# A Helical Minibinder Against an Acetobacteraceae Antibiotic Biosynthesis Monooxygenase

How does a protein recognize a surface that offers so little to hold? The site considered here, on an antibiotic biosynthesis monooxygenase from Acetobacteraceae, is formed by helices rich in alanine, with a few larger aliphatic and polar side chains among them. A partner must complement this low relief while paying for any polar group it removes from water.

Target sequence: MSDLSTNILTIIAEIYIRPEHKDAILGAVAACVIASRLEPSNISYDCKRDQNDPKHLVFIEQWESLDALLIHEQTAHFLAMKETFTAGLERPLTVTLLEPCPRMA

Starting binder, 88 residues: SDEGLSPEEKEDKRYAIEGFNQVLTLQASLLLKVVNGEIPLSEEEKKASIRTILGKIDLIKMVMKKYLGVTVNGYEVIKKRAEAVLAQ

This is the structural model for those sequences.
Amino acid sequence: MSDLSTNILTIIAEIYIRPEHKDAILGAVAACVIASRLEPSNISYDCKRDQNDPKHLVFIEQWESLDALLIHEQTAHFLAMKETFTAGLERPLTVTLLEPCPRMA
Amino acid sequence: SDEGLSPEEKEDKRYAIEGFNQVLTLQASLLLKVVNGEIPLSEEEKKASIRTILGKIDLIKMVMKKYLGVTVNGYEVIKKRAEAVLAQ
């Protein structure tokens, strides 16, 4: 059984943007995407929009370890983005941490 | 430069610049609070916090220059005050 702190983490995070906060959210997201990809332990970091709902954005992230994610959560770019979520989301942020499916390994 | 960018790419660049400026604004605000003694820290903790925040500001300025072609010239006054605290 793998320890999450030593395995590659895949993360799905979802936001639904309030229209009146769109510019602030998209600015923070754009900066966070660029800066997160430059973190040494980031494998990939993407933010994509739902084809059927332009308010719905999905982050698709891979990190080398749980420690890498914890470091990411203390970066200036992450914290600035989280600040915009306080008033800017119409629903709570959801985060799903994923591991390899044993049957697919 | 913006030469050769589509309208959509210019808009994406504008969003990123605004997002990084917000990151810098938040870091500069925190730096000022630490320098002014508004956060209860030991002297060693205060210096460690200042070094960390200055590093974050420098990183964001470098990213903006390298990836967006933007040179940020601000924050020198608070940076010099912070450096004076480190030298004490």

All structures and binding effects described here are computed, and none is measured. Every mutation is in the binder, and each mutant is compared with the parent sequence, meaning the best design up to that point.

## 1. Tyr15Phe

In the Tyr15Phe mutant, the predicted interaction with the target is weakened, and the parent sequence stays. Tyr15, on the binder's first helix, lies against target Asp23, Leu26 and Gly27 and forms a hydrogen bond with Asp23. Phenylalanine preserves the packing but has no hydroxyl to offer the carboxylate, which is the likely source of the loss.

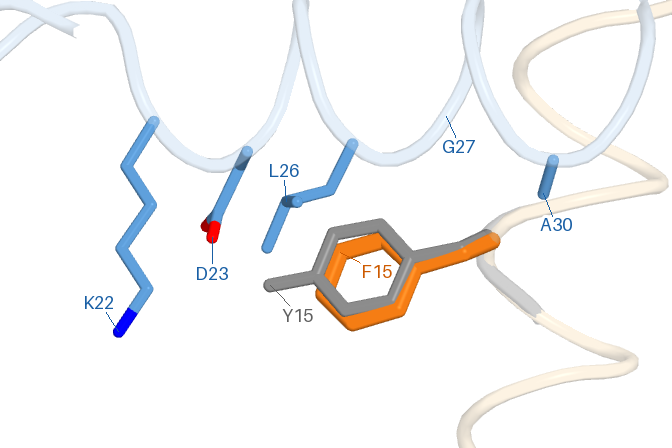
Tyr15Phe beside target Asp23, Leu26 and Gly27, with the old side chain in gray, the new one in orange and the target's residues in blue. These views use one predicted model apiece and draw its polar contacts as dashes; a bond that most other predictions lack is treated as absent in the text.

## 2. Leu68Phe

In silico, the Leu68Phe mutant's affinity declines sharply relative to the parent sequence. Leu68, on the binder's second helix, only grazes target Ile34, yet with phenylalanine the complex has no reliable predicted arrangement. So light a contact does not explain the loss, though the rigid ring may fit poorly in the space leucine occupies. Leucine is retained.

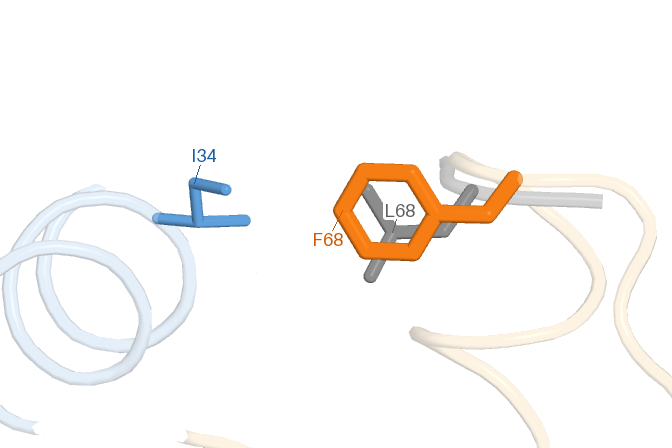
Leu68Phe beside target Ile34.

## 3. Tyr67Gln

Predicted engagement of the target by the Tyr67Gln mutant intensifies, and it becomes the parent sequence. Tyrosine at this second-helix position rests on target Leu38, whereas glutamine reaches both Ile34 and Leu38. A polar side chain can serve a nonpolar patch: glutamine's flexible methylenes may settle against the aliphatic groups while its amide stays hydrated.

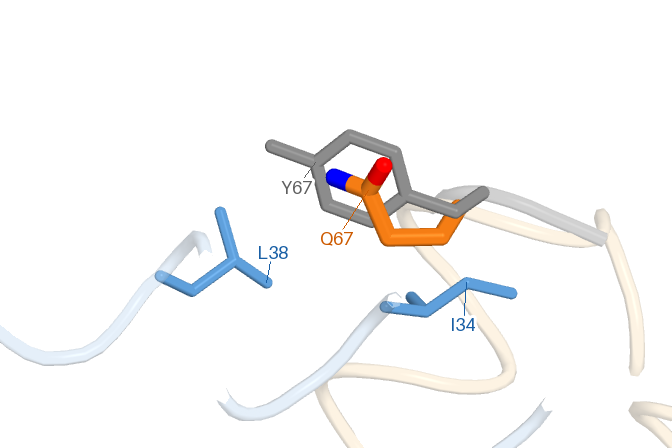
Tyr67Gln with target Ile34 and Leu38.

## 4. Leu68Lys

Leu68Lys in the binder, compared with the parent sequence, produces much looser predicted binding and is discarded. Leucine's glancing contact with target Ile34 gives way to a complex of uncertain geometry. Since both an aromatic and a charged replacement fare badly, leucine may be needed for its combination of shape and hydrophobicity, perhaps within the binder's own fold.

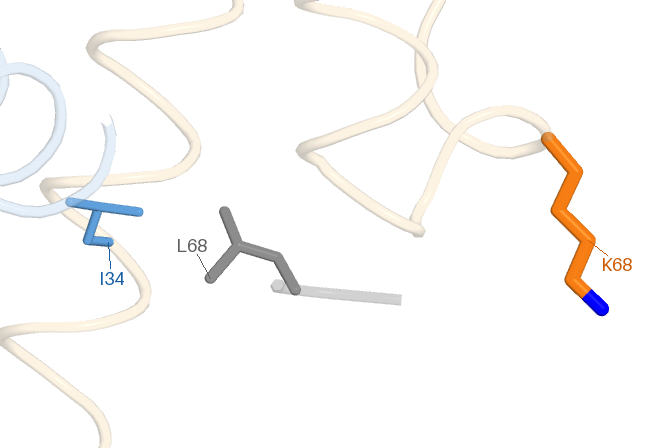
Leu68Lys near target Ile34, overlaid on the parent's pose.

## 5. Phe20Glu

In the Phe20Glu mutant, the modelled interaction is greatly weakened, so phenylalanine stays. Phe20, on the binder's first helix, covers target Ala31, Ile34 and Ala35, and the mutant cannot be placed on the target with confidence. Glutamate probably costs twice, removing a broad nonpolar face and bringing a carboxylate to side chains that cannot replace its water.

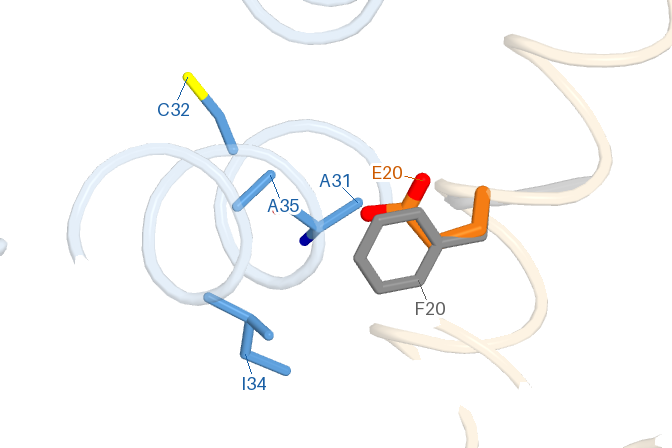
Phe20Glu near target Ala31, Ile34 and Ala35, overlaid on the parent's pose.

## 6. Pro7Glu and Pro40Asp

The computed affinity of the Pro7Glu, Pro40Asp double mutant is about on par with that of the parent sequence. Binder position 7 lies in the first helix and position 40 in a loop, and neither keeps contact with the target before or after mutation. The added acids presumably remain in solvent. Neither is carried forward.

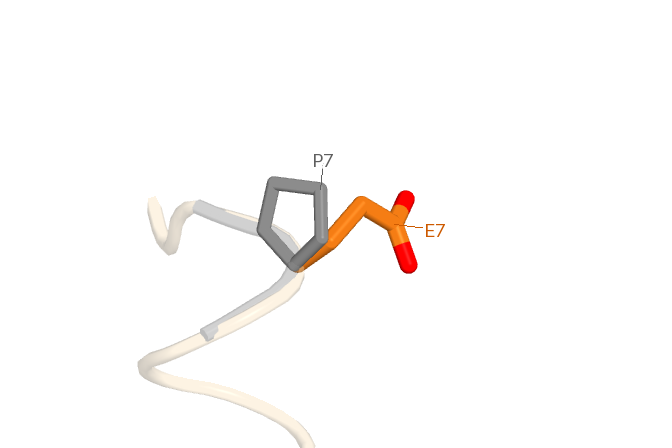
Pro7Glu, with no target residue near enough to draw.

## 7. Val63Ile

Engagement of the target by the Val63Ile mutant is predicted to intensify, and the mutation joins the parent sequence. Valine, on the binder's second helix, meets target Leu38, and isoleucine keeps that contact while extending to Ala35. The extra carbon plausibly fills a small gap, burying more nonpolar surface while preserving the branched shape near the backbone.

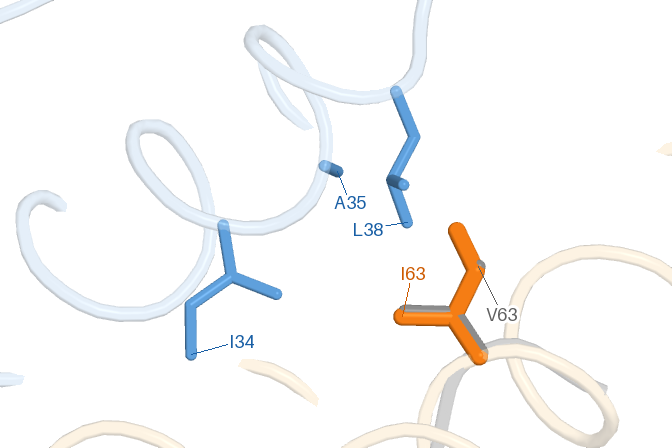
Val63Ile with target Ile34, Ala35 and Leu38.

## 8. Val23Ile

Val23Ile in the binder produces roughly equivalent predicted binding, and valine is retained. Either residue at this first-helix position sits against target Ala76, His77 and Ala80. The same substitution that helps at binder position 63 finds no new partner here, suggesting that added bulk pays only where there is more surface to reach.

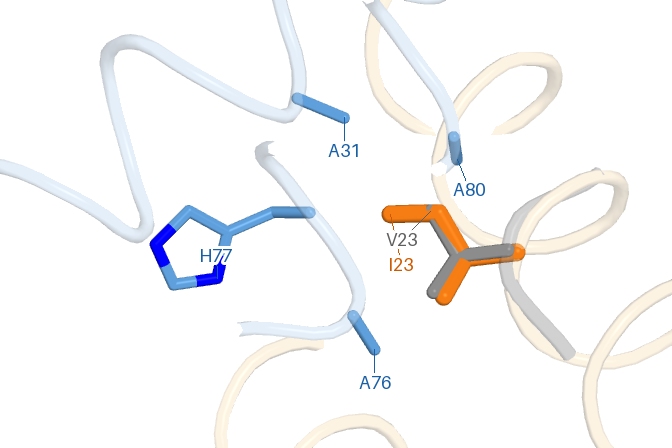
Val23Ile with target Ala76, His77 and Ala80.

## 9. Gln22Asn

In the Gln22Asn mutant, the predicted interaction is essentially preserved. Gln22, on the binder's first helix, has no persistent partner on the target, and asparagine merely brushes target Ala80. An amide probably gains little from passing close to a methyl group. The parent sequence is unchanged.

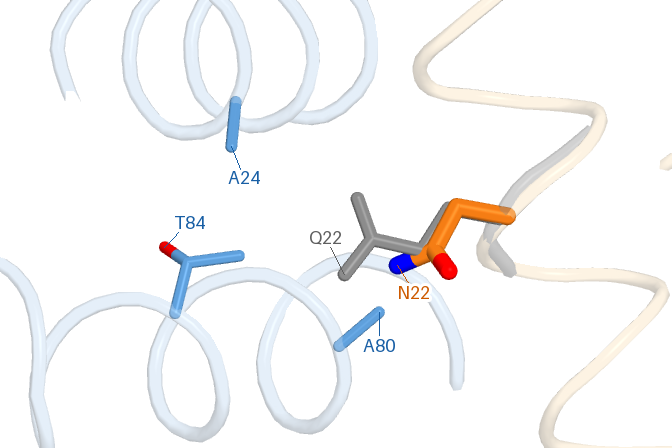
Gln22Asn with target Ala24, Ala80 and Thr84.

## 10. Ala16Ile

In silico, the Ala16Ile mutant's affinity falls far below that of the parent sequence, and alanine stays. Ala16, on the binder's first helix, fits against target Ala30, whereas isoleucine contacts Ile34 instead. The effects spread: binder Tyr15 loses target Gly27, and binder Phe20 loses target Ala35. A new hydrogen bond from binder Gln22 to the backbone of target Ala24 does not compensate. The larger side chain appears to act as a wedge, shifting the aromatic residues from their seats.

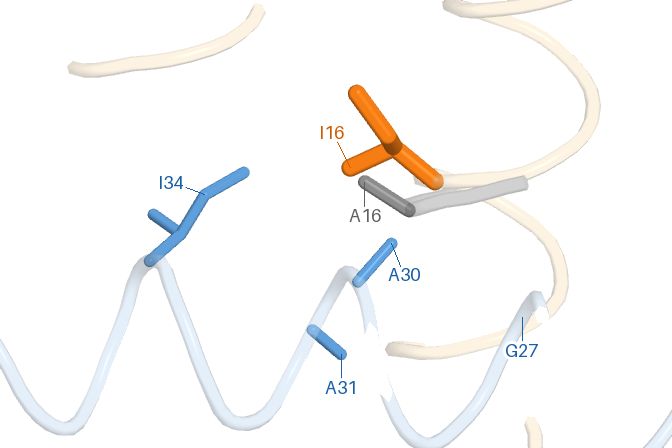
Ala16Ile with target Gly27, Ala30, Ala31 and Ile34.

## 11. Phe20Leu and Leu26Met

Modelled engagement by the Phe20Leu, Leu26Met double mutant wanes severely, and both mutations are dropped. In the parent's first helix, Phe20 covers target Ala31, Ile34 and Ala35, while Leu26 lies against target Ala80 and Glu83. The mutant yields no dependable binding geometry. Both replacements are hydrophobic, so shape probably matters as well as polarity, but the loss cannot be assigned to either alone.

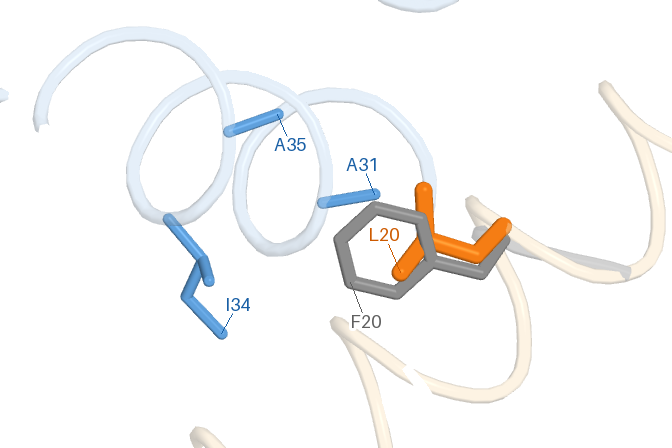
Phe20Leu near target Ala31, Ile34 and Ala35, overlaid on the parent's pose.

## 12. Ala48Lys

Ala48Lys, compared with the parent sequence, produces much the same computed binding and is not adopted. Neither residue at this position on the binder's second helix makes lasting contact with the target, so the new charge probably has nothing there to attract or repel.

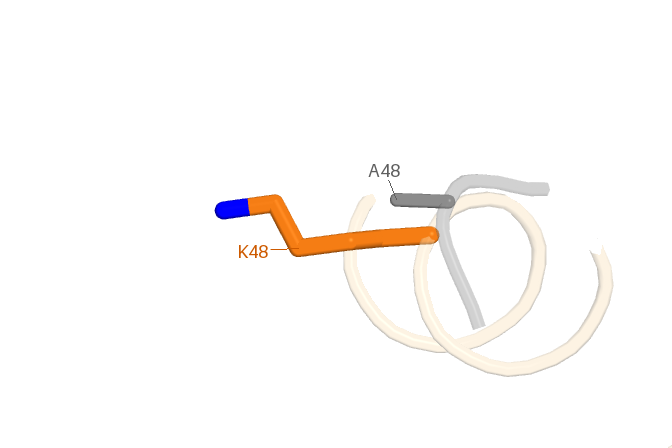
Ala48Lys, with no target residue within drawing range.

## 13. Tyr15Val

In the Tyr15Val mutant, the interaction is predicted to be much weaker, and tyrosine remains. No well-defined complex emerges. Valine is presumably too short to reproduce the ring's packing across target Asp23, Leu26 and Gly27, and its side chain cannot hydrogen-bond to Asp23. The milder loss with phenylalanine suggests that the ring contributes in its own right.

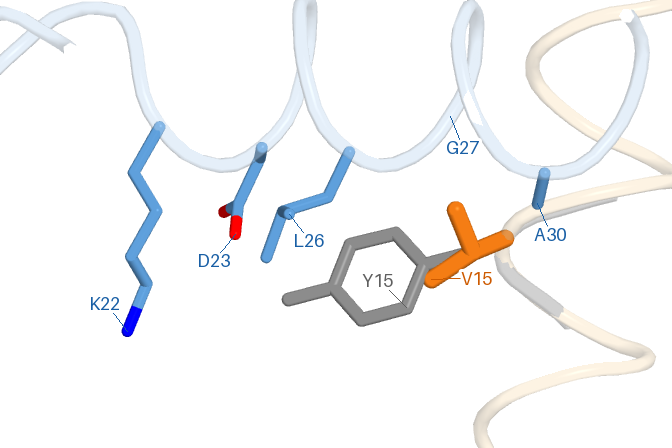
Tyr15Val near target Asp23, Leu26 and Gly27, overlaid on the parent's pose.

## 14. Tyr15Thr

The Tyr15Thr mutant's computed affinity declines steeply relative to the parent sequence, which is kept. Again the binder's placement is uncertain. Threonine has a hydroxyl, but holds it close to the backbone, probably too far from target Asp23, and has no ring to lay over Leu26 and Gly27. A functional group is useful only if the side chain delivers it to its partner.

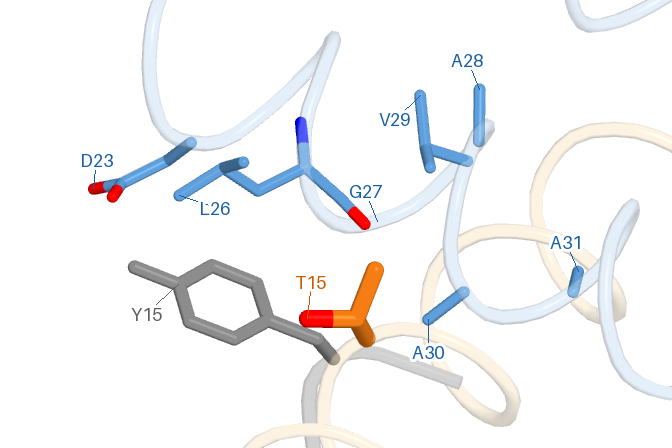
Tyr15Thr near target Asp23, Leu26, Gly27 and Ala30, overlaid on the parent's pose.

## 15. Phe20Arg

Predicted engagement by the Phe20Arg mutant wanes drastically, and the mutation is set aside. Phenylalanine's contacts with target Ala31, Ile34 and Ala35 give way to a binding mode that cannot be assigned reliably. With both glutamate and arginine heavily penalized, the likely trouble is the exchange of a fitted nonpolar ring for a charge of either sign.

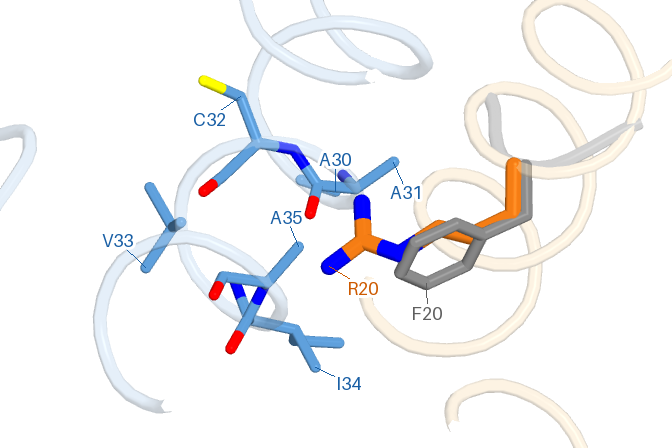
Phe20Arg near target Ala31, Ile34 and Ala35, overlaid on the parent's pose.

## 16. Tyr75Lys

Tyr75Lys in the binder produces predicted binding comparable to that of the parent sequence, which stands. This loop position has no stable contact with the target as either tyrosine or lysine. In contrast to binder positions 15 and 20, it can give up an aromatic ring, apparently because that ring covers no target surface.

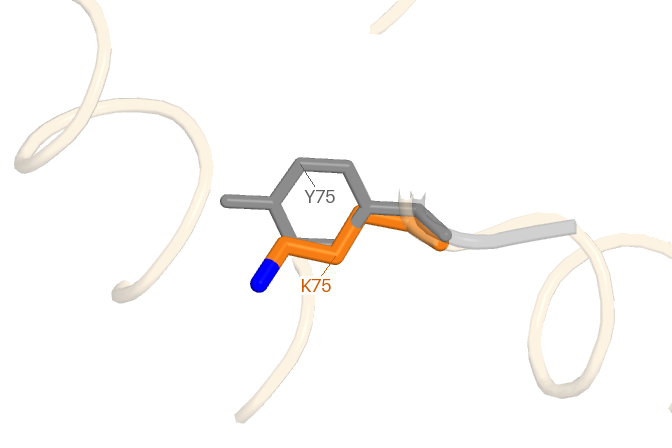
Tyr75Lys, with no target residue close enough to show.

## 17. Glu18Met and Gln22Leu

In the Glu18Met, Gln22Leu double mutant, the modelled interaction is strengthened, and both mutations enter the parent sequence. Neither original residue, on the binder's first helix, holds a contact with the target. Met18 now lies against target Asp23, and Leu22 lightly touches target Ala80 and Thr84. Removing a negative charge near Asp23 may relieve repulsion, and the nonpolar side chains may widen the packed area. Their separate contributions are unknown, since they change together.

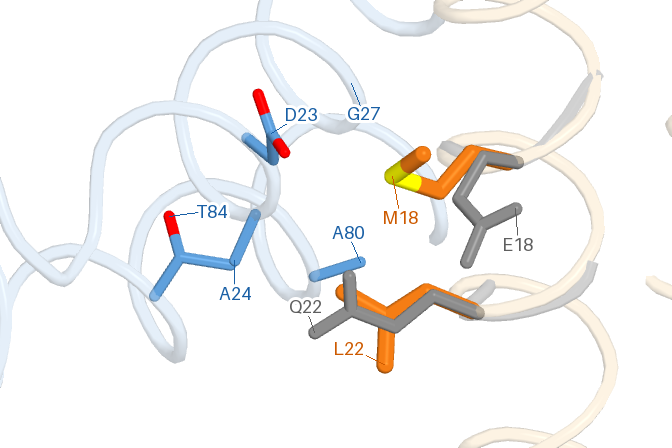
Glu18Met and Gln22Leu with target Asp23, Ala24, Gly27, Ala80 and Thr84.

## 18. Ile63Ser

In silico, the Ile63Ser mutant's affinity drops far below that of the parent sequence, so isoleucine is kept. Binder Ile63 spans target Ala35 and Leu38, whereas serine scarcely reaches Leu38. The small polar side chain probably leaves this patch poorly covered. The predicted order, isoleucine above valine and far above serine, is consistent with a need for nonpolar reach.

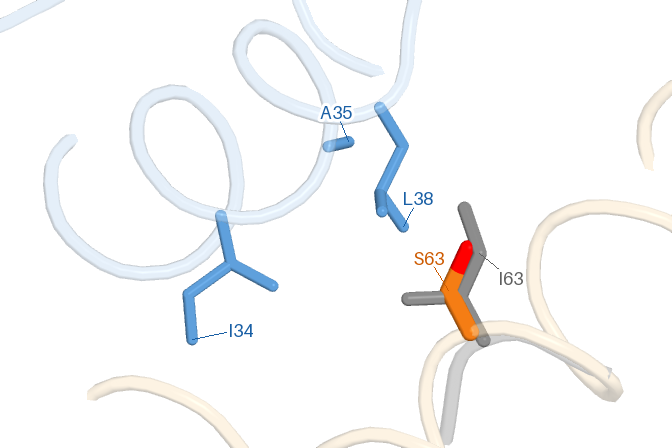
Ile63Ser with target Ile34, Ala35 and Leu38.

## 19. Lys56Ser

Engagement of the target by the Lys56Ser mutant is predicted to wane greatly, and lysine is retained. Lys56, on the binder's second helix, hydrogen-bonds to the backbone of target Gln74 and lies along Ala76. With serine, no trustworthy arrangement of the complex is found. Lysine offers a hydrocarbon stem tipped with a donor suited to a backbone carbonyl, and serine is probably too short to fill either role.

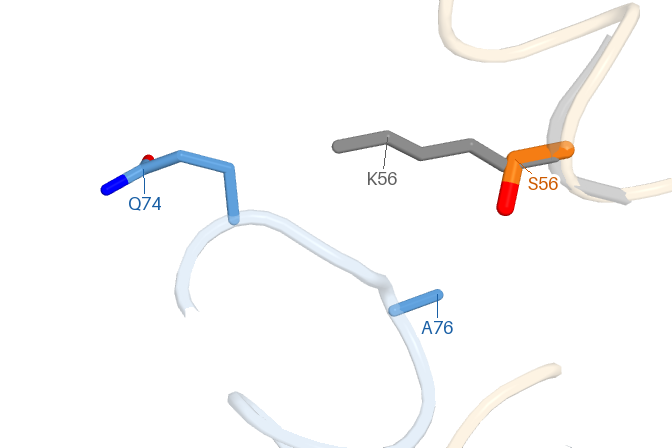
Lys56Ser near target Gln74 and Ala76, overlaid on the parent's pose.

## The resulting design and the demands of the site

The best design carries Glu18Met, Gln22Leu, Val63Ile and Tyr67Gln. It is predicted to bind far better than the starting binder, and its interface is modelled with confidence.

Final sequence: SDEGLSPEEKEDKRYAIMGFNLVLTLQASLLLKVVNGEIPLSEEEKKASIRTILGKIDLIKMIMKKQLGVTVNGYEVIKKRAEAVLAQ

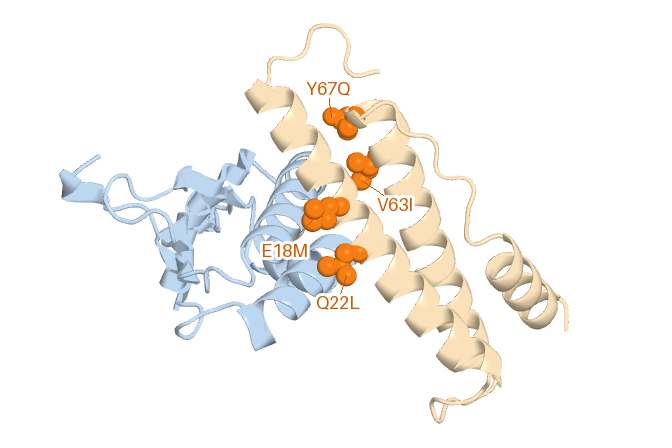
The whole final complex, with the target in pale blue, the binder in pale orange and the side chains that differ from the start as orange spheres.

On the binder's first helix, the predictions favor aromatic rings laid over the target's small residues: tyrosine at position 15, covering Leu26 and Gly27 and hydrogen-bonding to Asp23, and phenylalanine at position 20, over Ala31, Ile34 and Ala35. Between them, position 16 does better as a small alanine. Binder Val23, Leu26 and Gln27 meet the target helix bearing Ala76 and Ala80, with isoleucine also tolerated at position 23, and binder Met18 and Leu22 are favored as a pair.

On the second helix, the predictions favor lysine at position 56 to reach the backbone of target Gln74, isoleucine at 63 and glutamine at 67 to cover the target's Ile34, Ala35 and Leu38 patch, and leucine at 68. The charges tried away from the interface make little difference. The computed results advise against losing the ring or hydroxyl at binder position 15, adding bulk at 16, placing a charge at 20, putting a charge or an aromatic ring at 68, and shortening the side chains at 56 and 63.